Designing a minibinder for a Streptomyces peptidase M23

A tryptophan on one of the target's strands is the landmark of this site on peptidase M23, from an unclassified Streptomyces. The binder is a helical protein of 84 residues. Nothing here rests on binding measurements: every structure and every effect is a computed prediction.

Target sequence, possibly one domain of the protein: MTITKRATTRAGVLMATAAMALGGLATHAEARSANISSWNSKSDCNADSPYTFCLYYSPNAKNAPFRSKATKIGDLGTKKFTGSKPGGGQKVRNNAASAQNGTGCNVGIWYSPQYRGDSNWLAPLKGGNLTSWMRNNEASIAISDHTRCPGIGH

Starting binder: ESKELRNLKRLLKRTQAAYKKNGREFVNRFFAQPAPGATSPDPDALHAAAAANLTPEEQDALEKRFKEFLENLKKRIAKLEKKQ

Computed backbone of the complex, before any changes:
């Protein structure tokens, strides 16, 4: 009886401890973010405007581009890659491998529409390859803080 | 002069003017990046939050990165001017 009472009490505490450990560790899936800045943006993305951003069908800013002067795009599903290179005419959403930031501002690229979920970031005038968890999964893009950045409002 | 060269010169001029006007506040606001895992439906709120949470050491690092950005921009401009 004494051993059974102690075992029941410790089993109750262990069950509560185990439940706390499971509950405490599995609370939320956190969105990932990464700075993907690797090279200086190339002339094909900064030709007309310091707030132009570009997405590319292939890594290393290769193949079909999507070039934008917009400050943000909440759903890339409305946009298509251009030109005759591989990827041309295809939907941009979930279909890019690299990007370039032609602006003097940070640019964010998001997994979900409306700037939500996992993200990749480009420093001013930098380009880079999307991470393995963003490549072919991107849905939205924006110049961060677009109302105050020196490359916007010209 | 090429479009790229004109755009980079304009960006340099505007960036230098913004720094002259607002100093470190400009640098913090525009060069901070969101913390890993940060999310928001408003990208401006993510950026503002990143700038608001900088330590003094992080602010100093951003100032250094900003000065490096300006130097790299000037070098890129000079390189394009030589190609003309």
């Amino acid at each position: 009886m004494t051993i059974t009472k102690r075992a029941t009490t410790r089993a109750g505490v262990l069950m509560a401890t185990a439940a706390m450990a499971l509950g405490g560790l599995a609370t939320h899936a956190e969105a990932r973010s990464a700075n993907i800045s690797s090279w200086n943006s190339k002339s094909d993305c900064n030709a007309d405007s310091p707030y132009t951003f570009c997405l590319y069908y292939s890594p290393n800013a290769k193949n079909a581009p999507f070039r934008s002067k917009a400050t943000k795009i909440g759903d890339l599903g409305t946009k298509k890659f251009t030109g005759s290179k591989p990827g041309g005419g295809q939907k941009v959403r979930n279909n890019a491998a690299s990007a370039q930031n032609g602006t003097g501002c940070n640019v964010g690229i998001w997994y979900s529409p409306q700037y939500r979920g996992d993200s990749n970031w480009l420093a001013p005038l930098k380009g880079g390859n999307l991470t393995s968890w963003m490549r072919n999964n991107e849905a939205s893009i924006a110049i961060s803080d677009h109302t105050r950045c020196p490359g916007i409002g010209h | 002069e090429s479009k790229e060269l004109r755009n980079l010169k304009r960006l340099l001029k505007r960036t230098q003017a913004a720094y002259k006007k607002n100093g470190r506040e400009f640098v913090n606001r525009f060069f901070a990046q969101p913390a890993p895992g940060a999310t928001s439906p408003d990208p401006d709120a993510l950026h503002a939050a990143a700038a608001a949470n900088l330590t003094p050491e992080e602010q100093d690092a951003l100032e250094k990165r900003f000065k490096e950005f300006l130097e790299n921009l000037k070098k890129r401009i000079a390189k394009l001017e030589k190609k003309q």

Each round mutates the best design so far and is compared with it.

Round 1. Problem: The binder's L8, in helix 1, grazes the target's L125, and its L46, in helix 3, rests against the target's W110. What does L8Q/L46F do to the predicted strength of the complex? Solution: It weakens it greatly, and the model cannot place the binder reliably. A polar glutamine or a bulky phenylalanine may disturb packing that suited leucine, but the two effects cannot be separated.

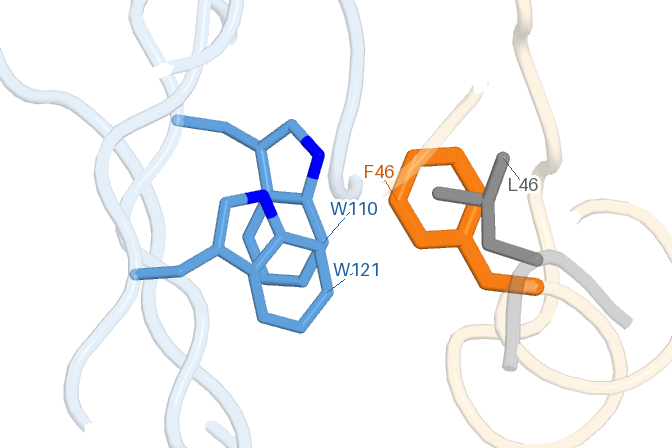
L46F near the target's W110 and W121, with the old side chain gray, the new one orange and target residues blue. In every panel, a dashed line is a polar contact in that particular model; the text follows the consensus of the predictions, so the two can differ.

Round 2. Problem: In helix 1, L8 brushes the target's L125, while R10 brushes its P50 and H154. Does L8A/R10S leave the predicted affinity intact? Solution: No, it drops, and the binder's placement becomes uncertain. Both failures so far replace L8, which hints that it supports the fold, though it is never mutated alone.

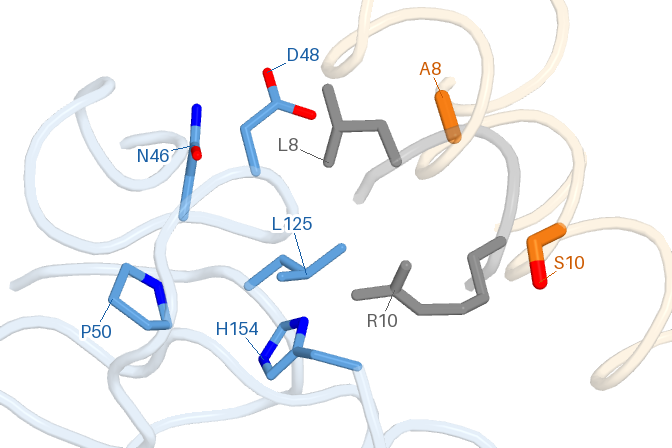
L8A/R10S with the target's N46, D48, P50, L125 and H154.

Round 3. Problem: R76, in helix 4, lightly touches the target's N40, S41, N46 and L125. Is R76N predicted to be a gain-of-affinity substitution? Solution: No, it reduces affinity and leaves no dependable pose. Asparagine is probably too short to reach this mostly polar patch, and it also favors a helix less than arginine does.

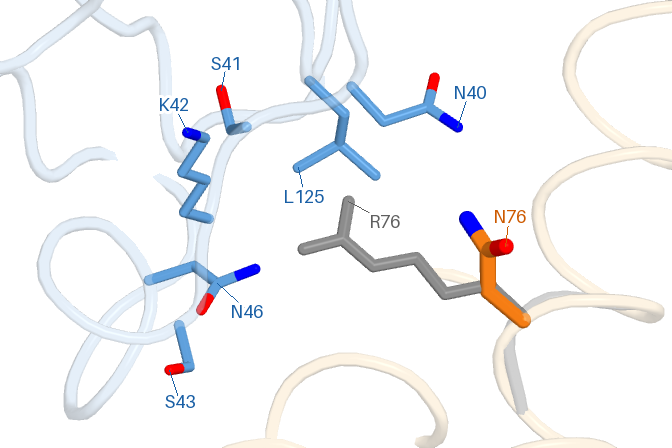
R76N, laid onto the earlier design's pose, with the target's N40, S41, N46 and L125.

Round 4. Problem: E4, in helix 1, skims the target's S43, N46 and A47. With E4Q, is modelled binding tightened or loosened? Solution: Seemingly neither. Q4 hydrogen-bonds to N46 and lies against A47, and the binder's R14 gains a bond to the backbone of the target's I152. Such peripheral bonds may merely replace bonds to water. E4 stays.

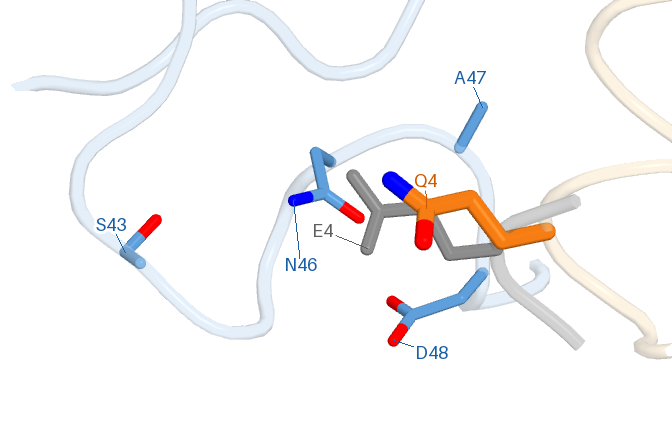
E4Q beside the target's S43, N46, A47 and D48.

Round 5. Problem: K3, near the start of helix 1, leans on the target's D48. Would you say K3P pushes the predicted affinity up or down? Solution: Neither direction, it seems. P3 makes no lasting target contact, and the binder's H47 loses its hydrogen bond to the target's S144. The lysine contact appears dispensable, and helices often tolerate proline in their first turn. K3 stays.

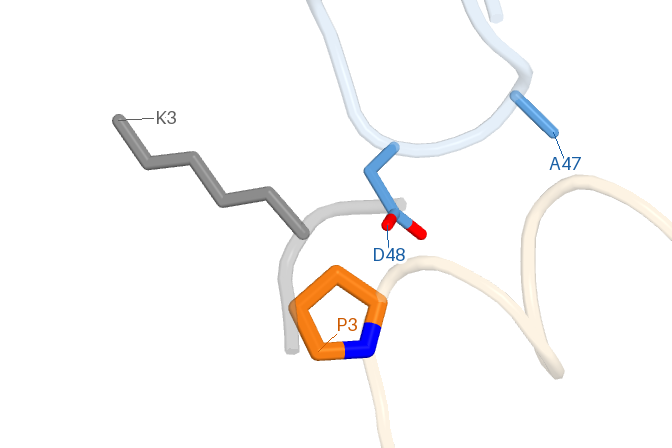
K3P near the target's A47 and D48.

Round 6. Problem: L11, in helix 1, sits against the target's G104 and L125, and Q33, in the loop after helix 2, hydrogen-bonds to its N106. Might L11M/Q33E be expected to bind more poorly? Solution: No, binding should be similar. The pose shifts: M11 keeps the leucine's partners and adds G151, while E33 bonds to N35 and meets W121. Gains and losses seem to cancel, and neither mutation is kept.

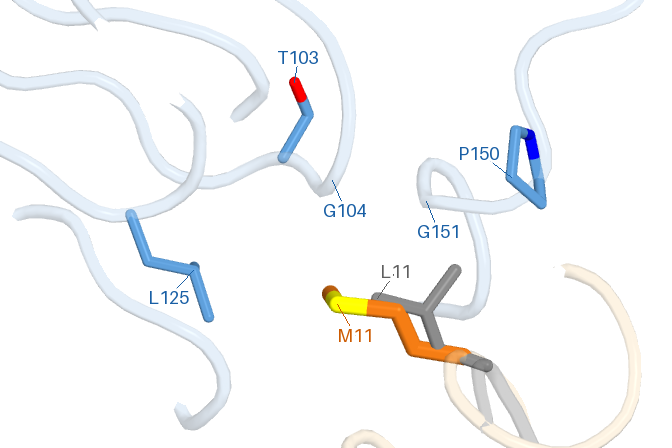
L11M, with the old binder laid onto the new pose, near the target's G104, L125 and G151.

Round 7. Problem: F30, in helix 2, covers the target's D145, R148, C149 and P150, and its backbone bonds to N106. The binder's D44, in helix 3, hydrogen-bonds to the target's H146 and the backbone of D145, but sits near D145's negative charge. What does F30T/D44G do to the predicted strength of the complex? Solution: It strengthens it, and both mutations are carried forward. T30 nestles against C105, G44 hardly reaches D145, and the backbone of the binder's F31 now bonds to N106. Relief of charge repulsion or a closer fit of helix 2 could be responsible, so neither mutation can claim the credit.

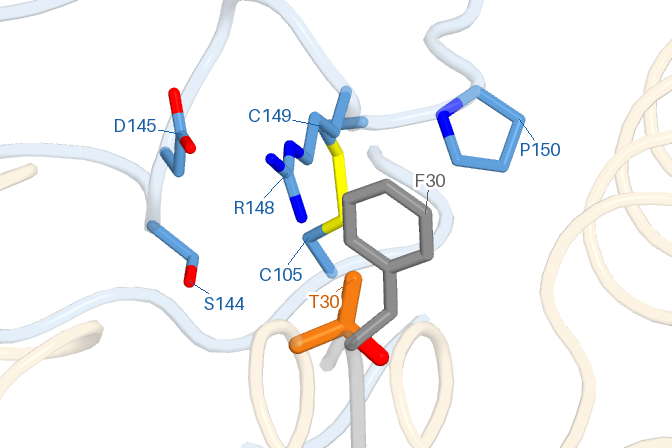
F30T with the target's C105, D145, R148, C149 and P150.

Round 8. Problem: R65, in helix 4, has no persistent contact with the target. Does R65F leave the predicted affinity intact? Solution: No, it falls sharply. F65 reaches the target's A123, but the binder's T30 loses contact with C105. The ring may unsettle the neighboring interface, though these small contact changes hardly explain so large a loss.

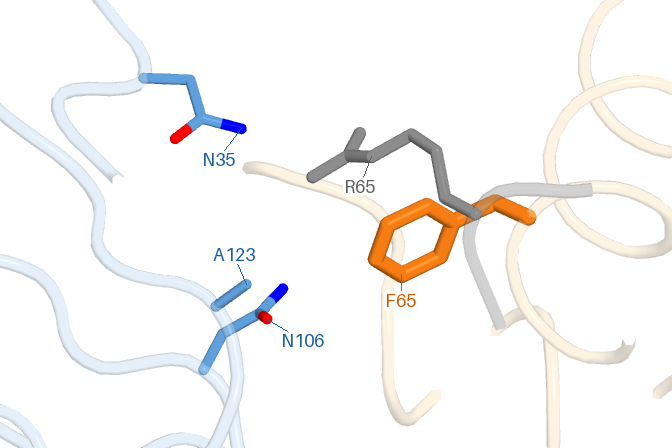
R65F near the target's N35, N106 and A123.

Round 9. Problem: F26, in helix 2, lies against the target's P150, and the loop residue P34 against its W121. Is F26L/P34A predicted to be a gain-of-affinity substitution? Solution: No, it reduces affinity. L26 only grazes R148 and P150, whereas A34 still meets W121. Aromatic rings stack well on proline, so losing F26 is a plausible cause, but a floppier loop without P34 could also contribute.

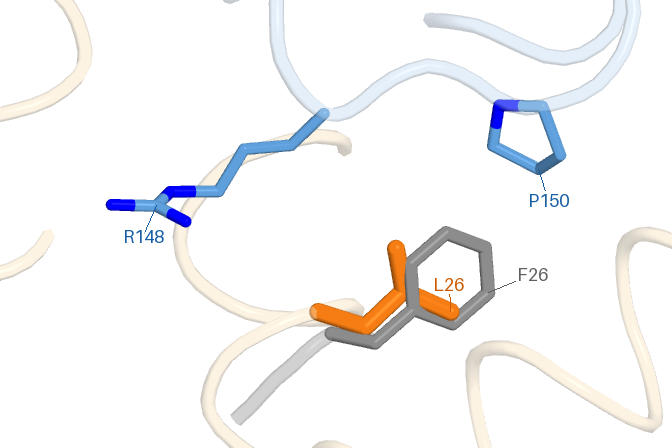
F26L beside the target's R148 and P150.

Round 10. Problem: F31, in helix 2, touches the target's P124 and bonds through its backbone to N106. With F31Q, is modelled binding tightened or loosened? Solution: Tightened, by the look of it, and Q31 is carried forward. It preserves both interactions and adds a hydrogen bond to the backbone of G104. The amide probably satisfies a polar group that phenylalanine cannot.

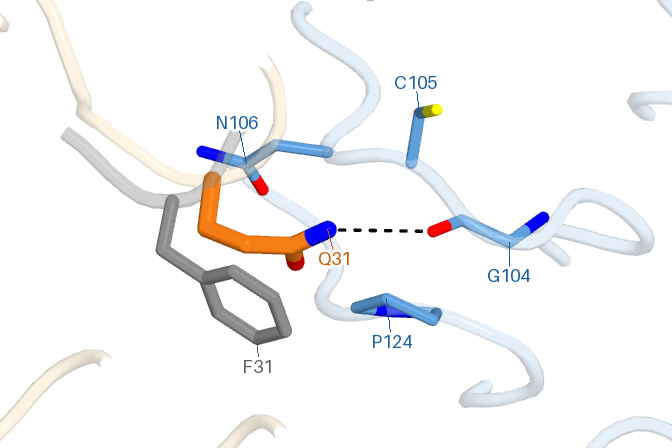
F31Q with the target's G104, C105, N106 and P124.

Round 11. Problem: Q31 engages the target's G104, N106 and P124, and F69, in helix 4, rests on G104, P124 and L125. In your view, does Q31E/F69M push the predicted affinity up or down? Solution: Far down, with no trustworthy pose. Glutamate cannot donate a hydrogen bond as glutamine does, and methionine lacks phenylalanine's flat face. Either change could undo this shared patch.

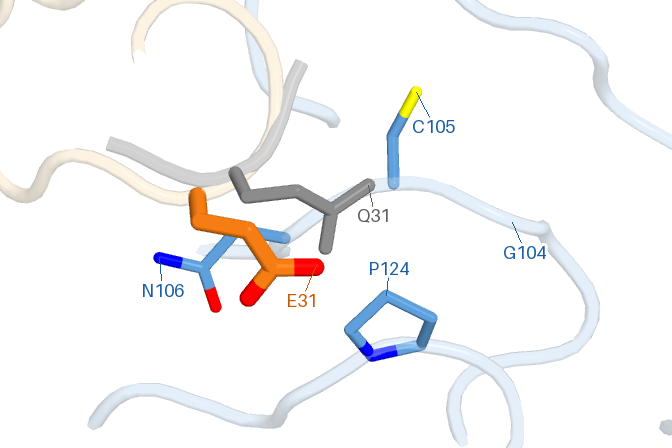
Q31E with the target's G104, C105, N106 and P124.

Round 12. Problem: E4 skims the target's S43, N46 and A47, while H47, in helix 3, presses against its W121 and S144. Might E4A/H47N be expected to bind more poorly? Solution: Yes, much poorer binding is expected. A4 touches D48, and N47 retains S144 but loses W121. Since position 4 tolerates glutamine, the missing ring at 47 is the likelier cause, though this round cannot isolate it.

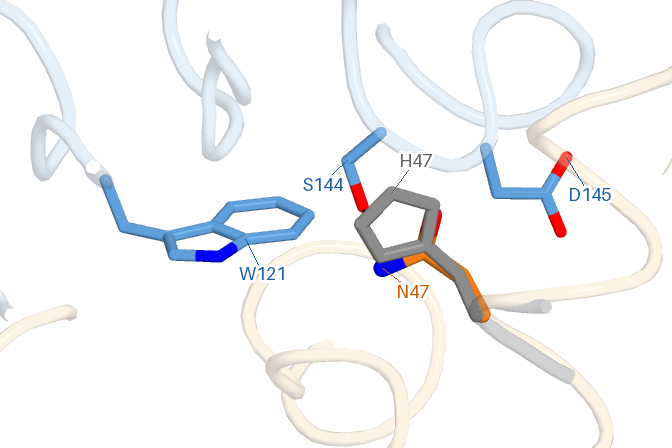
H47N near the target's W121, S144 and D145.

Round 13. Problem: G37, in the binder's loop, just brushes the target's A31. What does G37R do to the predicted strength of the complex? Solution: It weakens it. The pose shifts, and R37 makes only glancing contact with the target's G12, T17 and E30. The loop may need glycine's backbone freedom or small size.

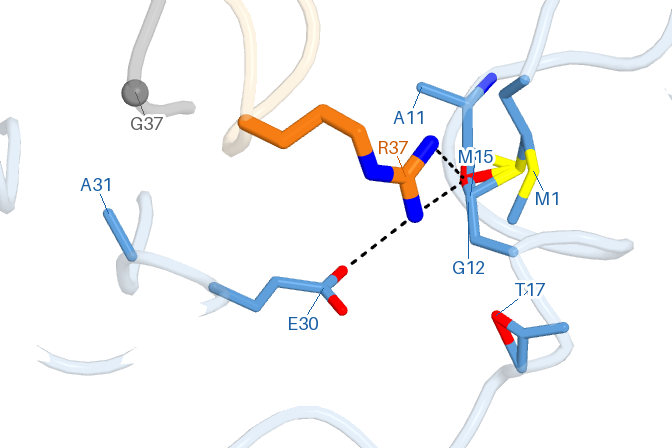
G37R with the target's G12, T17, E30 and A31.

Round 14. Problem: The binder's H47 lies against the target's W121 and S144. Does H47F leave the predicted affinity intact? Solution: No, it actually increases greatly, and F47 is carried forward. The new ring keeps both partners and also reaches W110 and I143. A larger, nonpolar ring probably fills this tryptophan-lined surface better, which also fits the poor showing of the variant with asparagine.

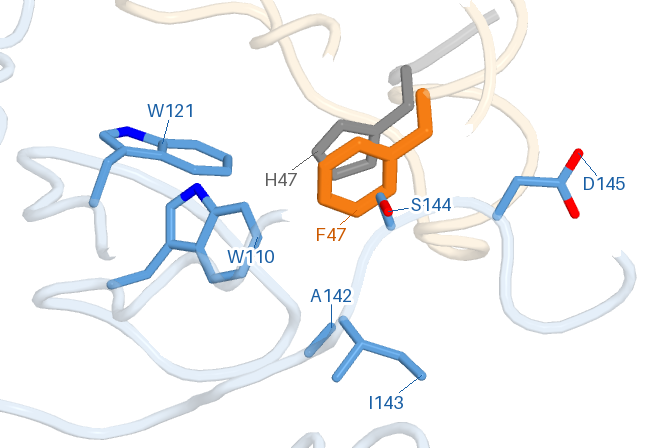
H47F among the target's W110, W121, I143 and S144.

Round 15. Problem: K82, at the end of helix 4, makes no regular target contact. Is K82A predicted to be a gain-of-affinity substitution? Solution: No, affinity is essentially unchanged. A82 also stays clear of the target, as suits a position outside the interface. K82 stays.

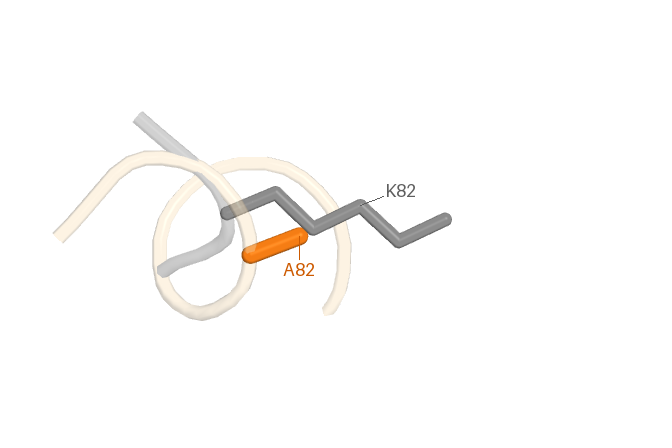
K82A, with no target residue close enough to be drawn.

Round 16. Problem: T15, in helix 1, grazes the target's P150, and the loop residue P41 grazes its Q114 and Y115. With T15S/P41D, is modelled binding tightened or loosened? Solution: Seemingly neither, and neither mutation is kept. S15 still grazes P150. D41 forms a salt bridge with the target's R116, but the binder's D42 loses its bridge to K72, so one charge pair may simply replace another.

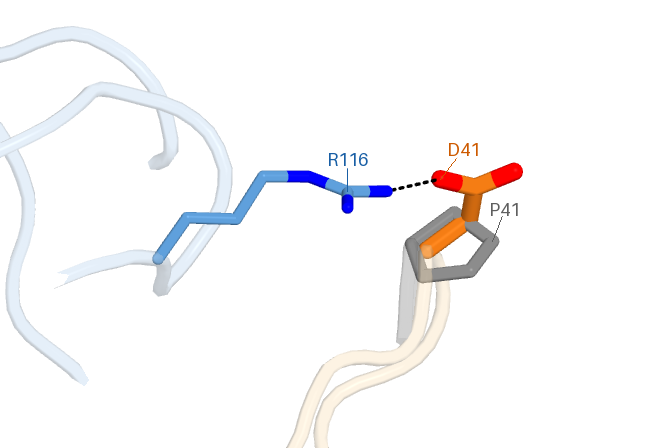
P41D beside the target's R116.

The best design overall carries F30T/F31Q/D44G/H47F. It is predicted to bind far better than the starting binder, with a confidently modelled interface.

Final binder: ESKELRNLKRLLKRTQAAYKKNGREFVNRTQAQPAPGATSPDPGALFAAAAANLTPEEQDALEKRFKEFLENLKKRIAKLEKKQ

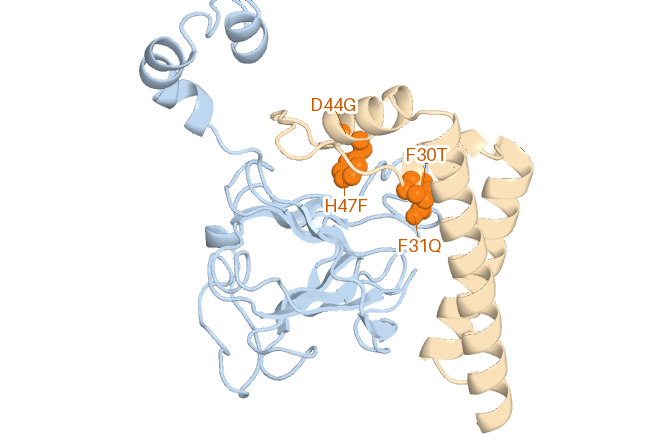
The final complex, with the target pale blue, the binder pale orange and side chains that differ from the start as orange spheres.

What does this target want from a binder? The predictions most clearly favor a nonpolar aromatic ring at binder position 47, against the target's W110, W121 and I143, and a glutamine at 31 that bonds to the backbone of the target's G104. They favor T30 and G44 as a pair, with a smaller side chain near the target's C105 and no side-chain acid at 44 beside its D145.

They also support keeping the binder's F26 on the target's P150, F69 on its P124 and L125, and P34 on its W121, although these are tested only in double mutations. Glycine is preferred to arginine at binder position 37, and arginine to the alternatives tried at 65 and 76. The predictions caution against replacing L8 or making position 31 acidic, again on paired evidence, and show little reward for extra polar contacts at the rim.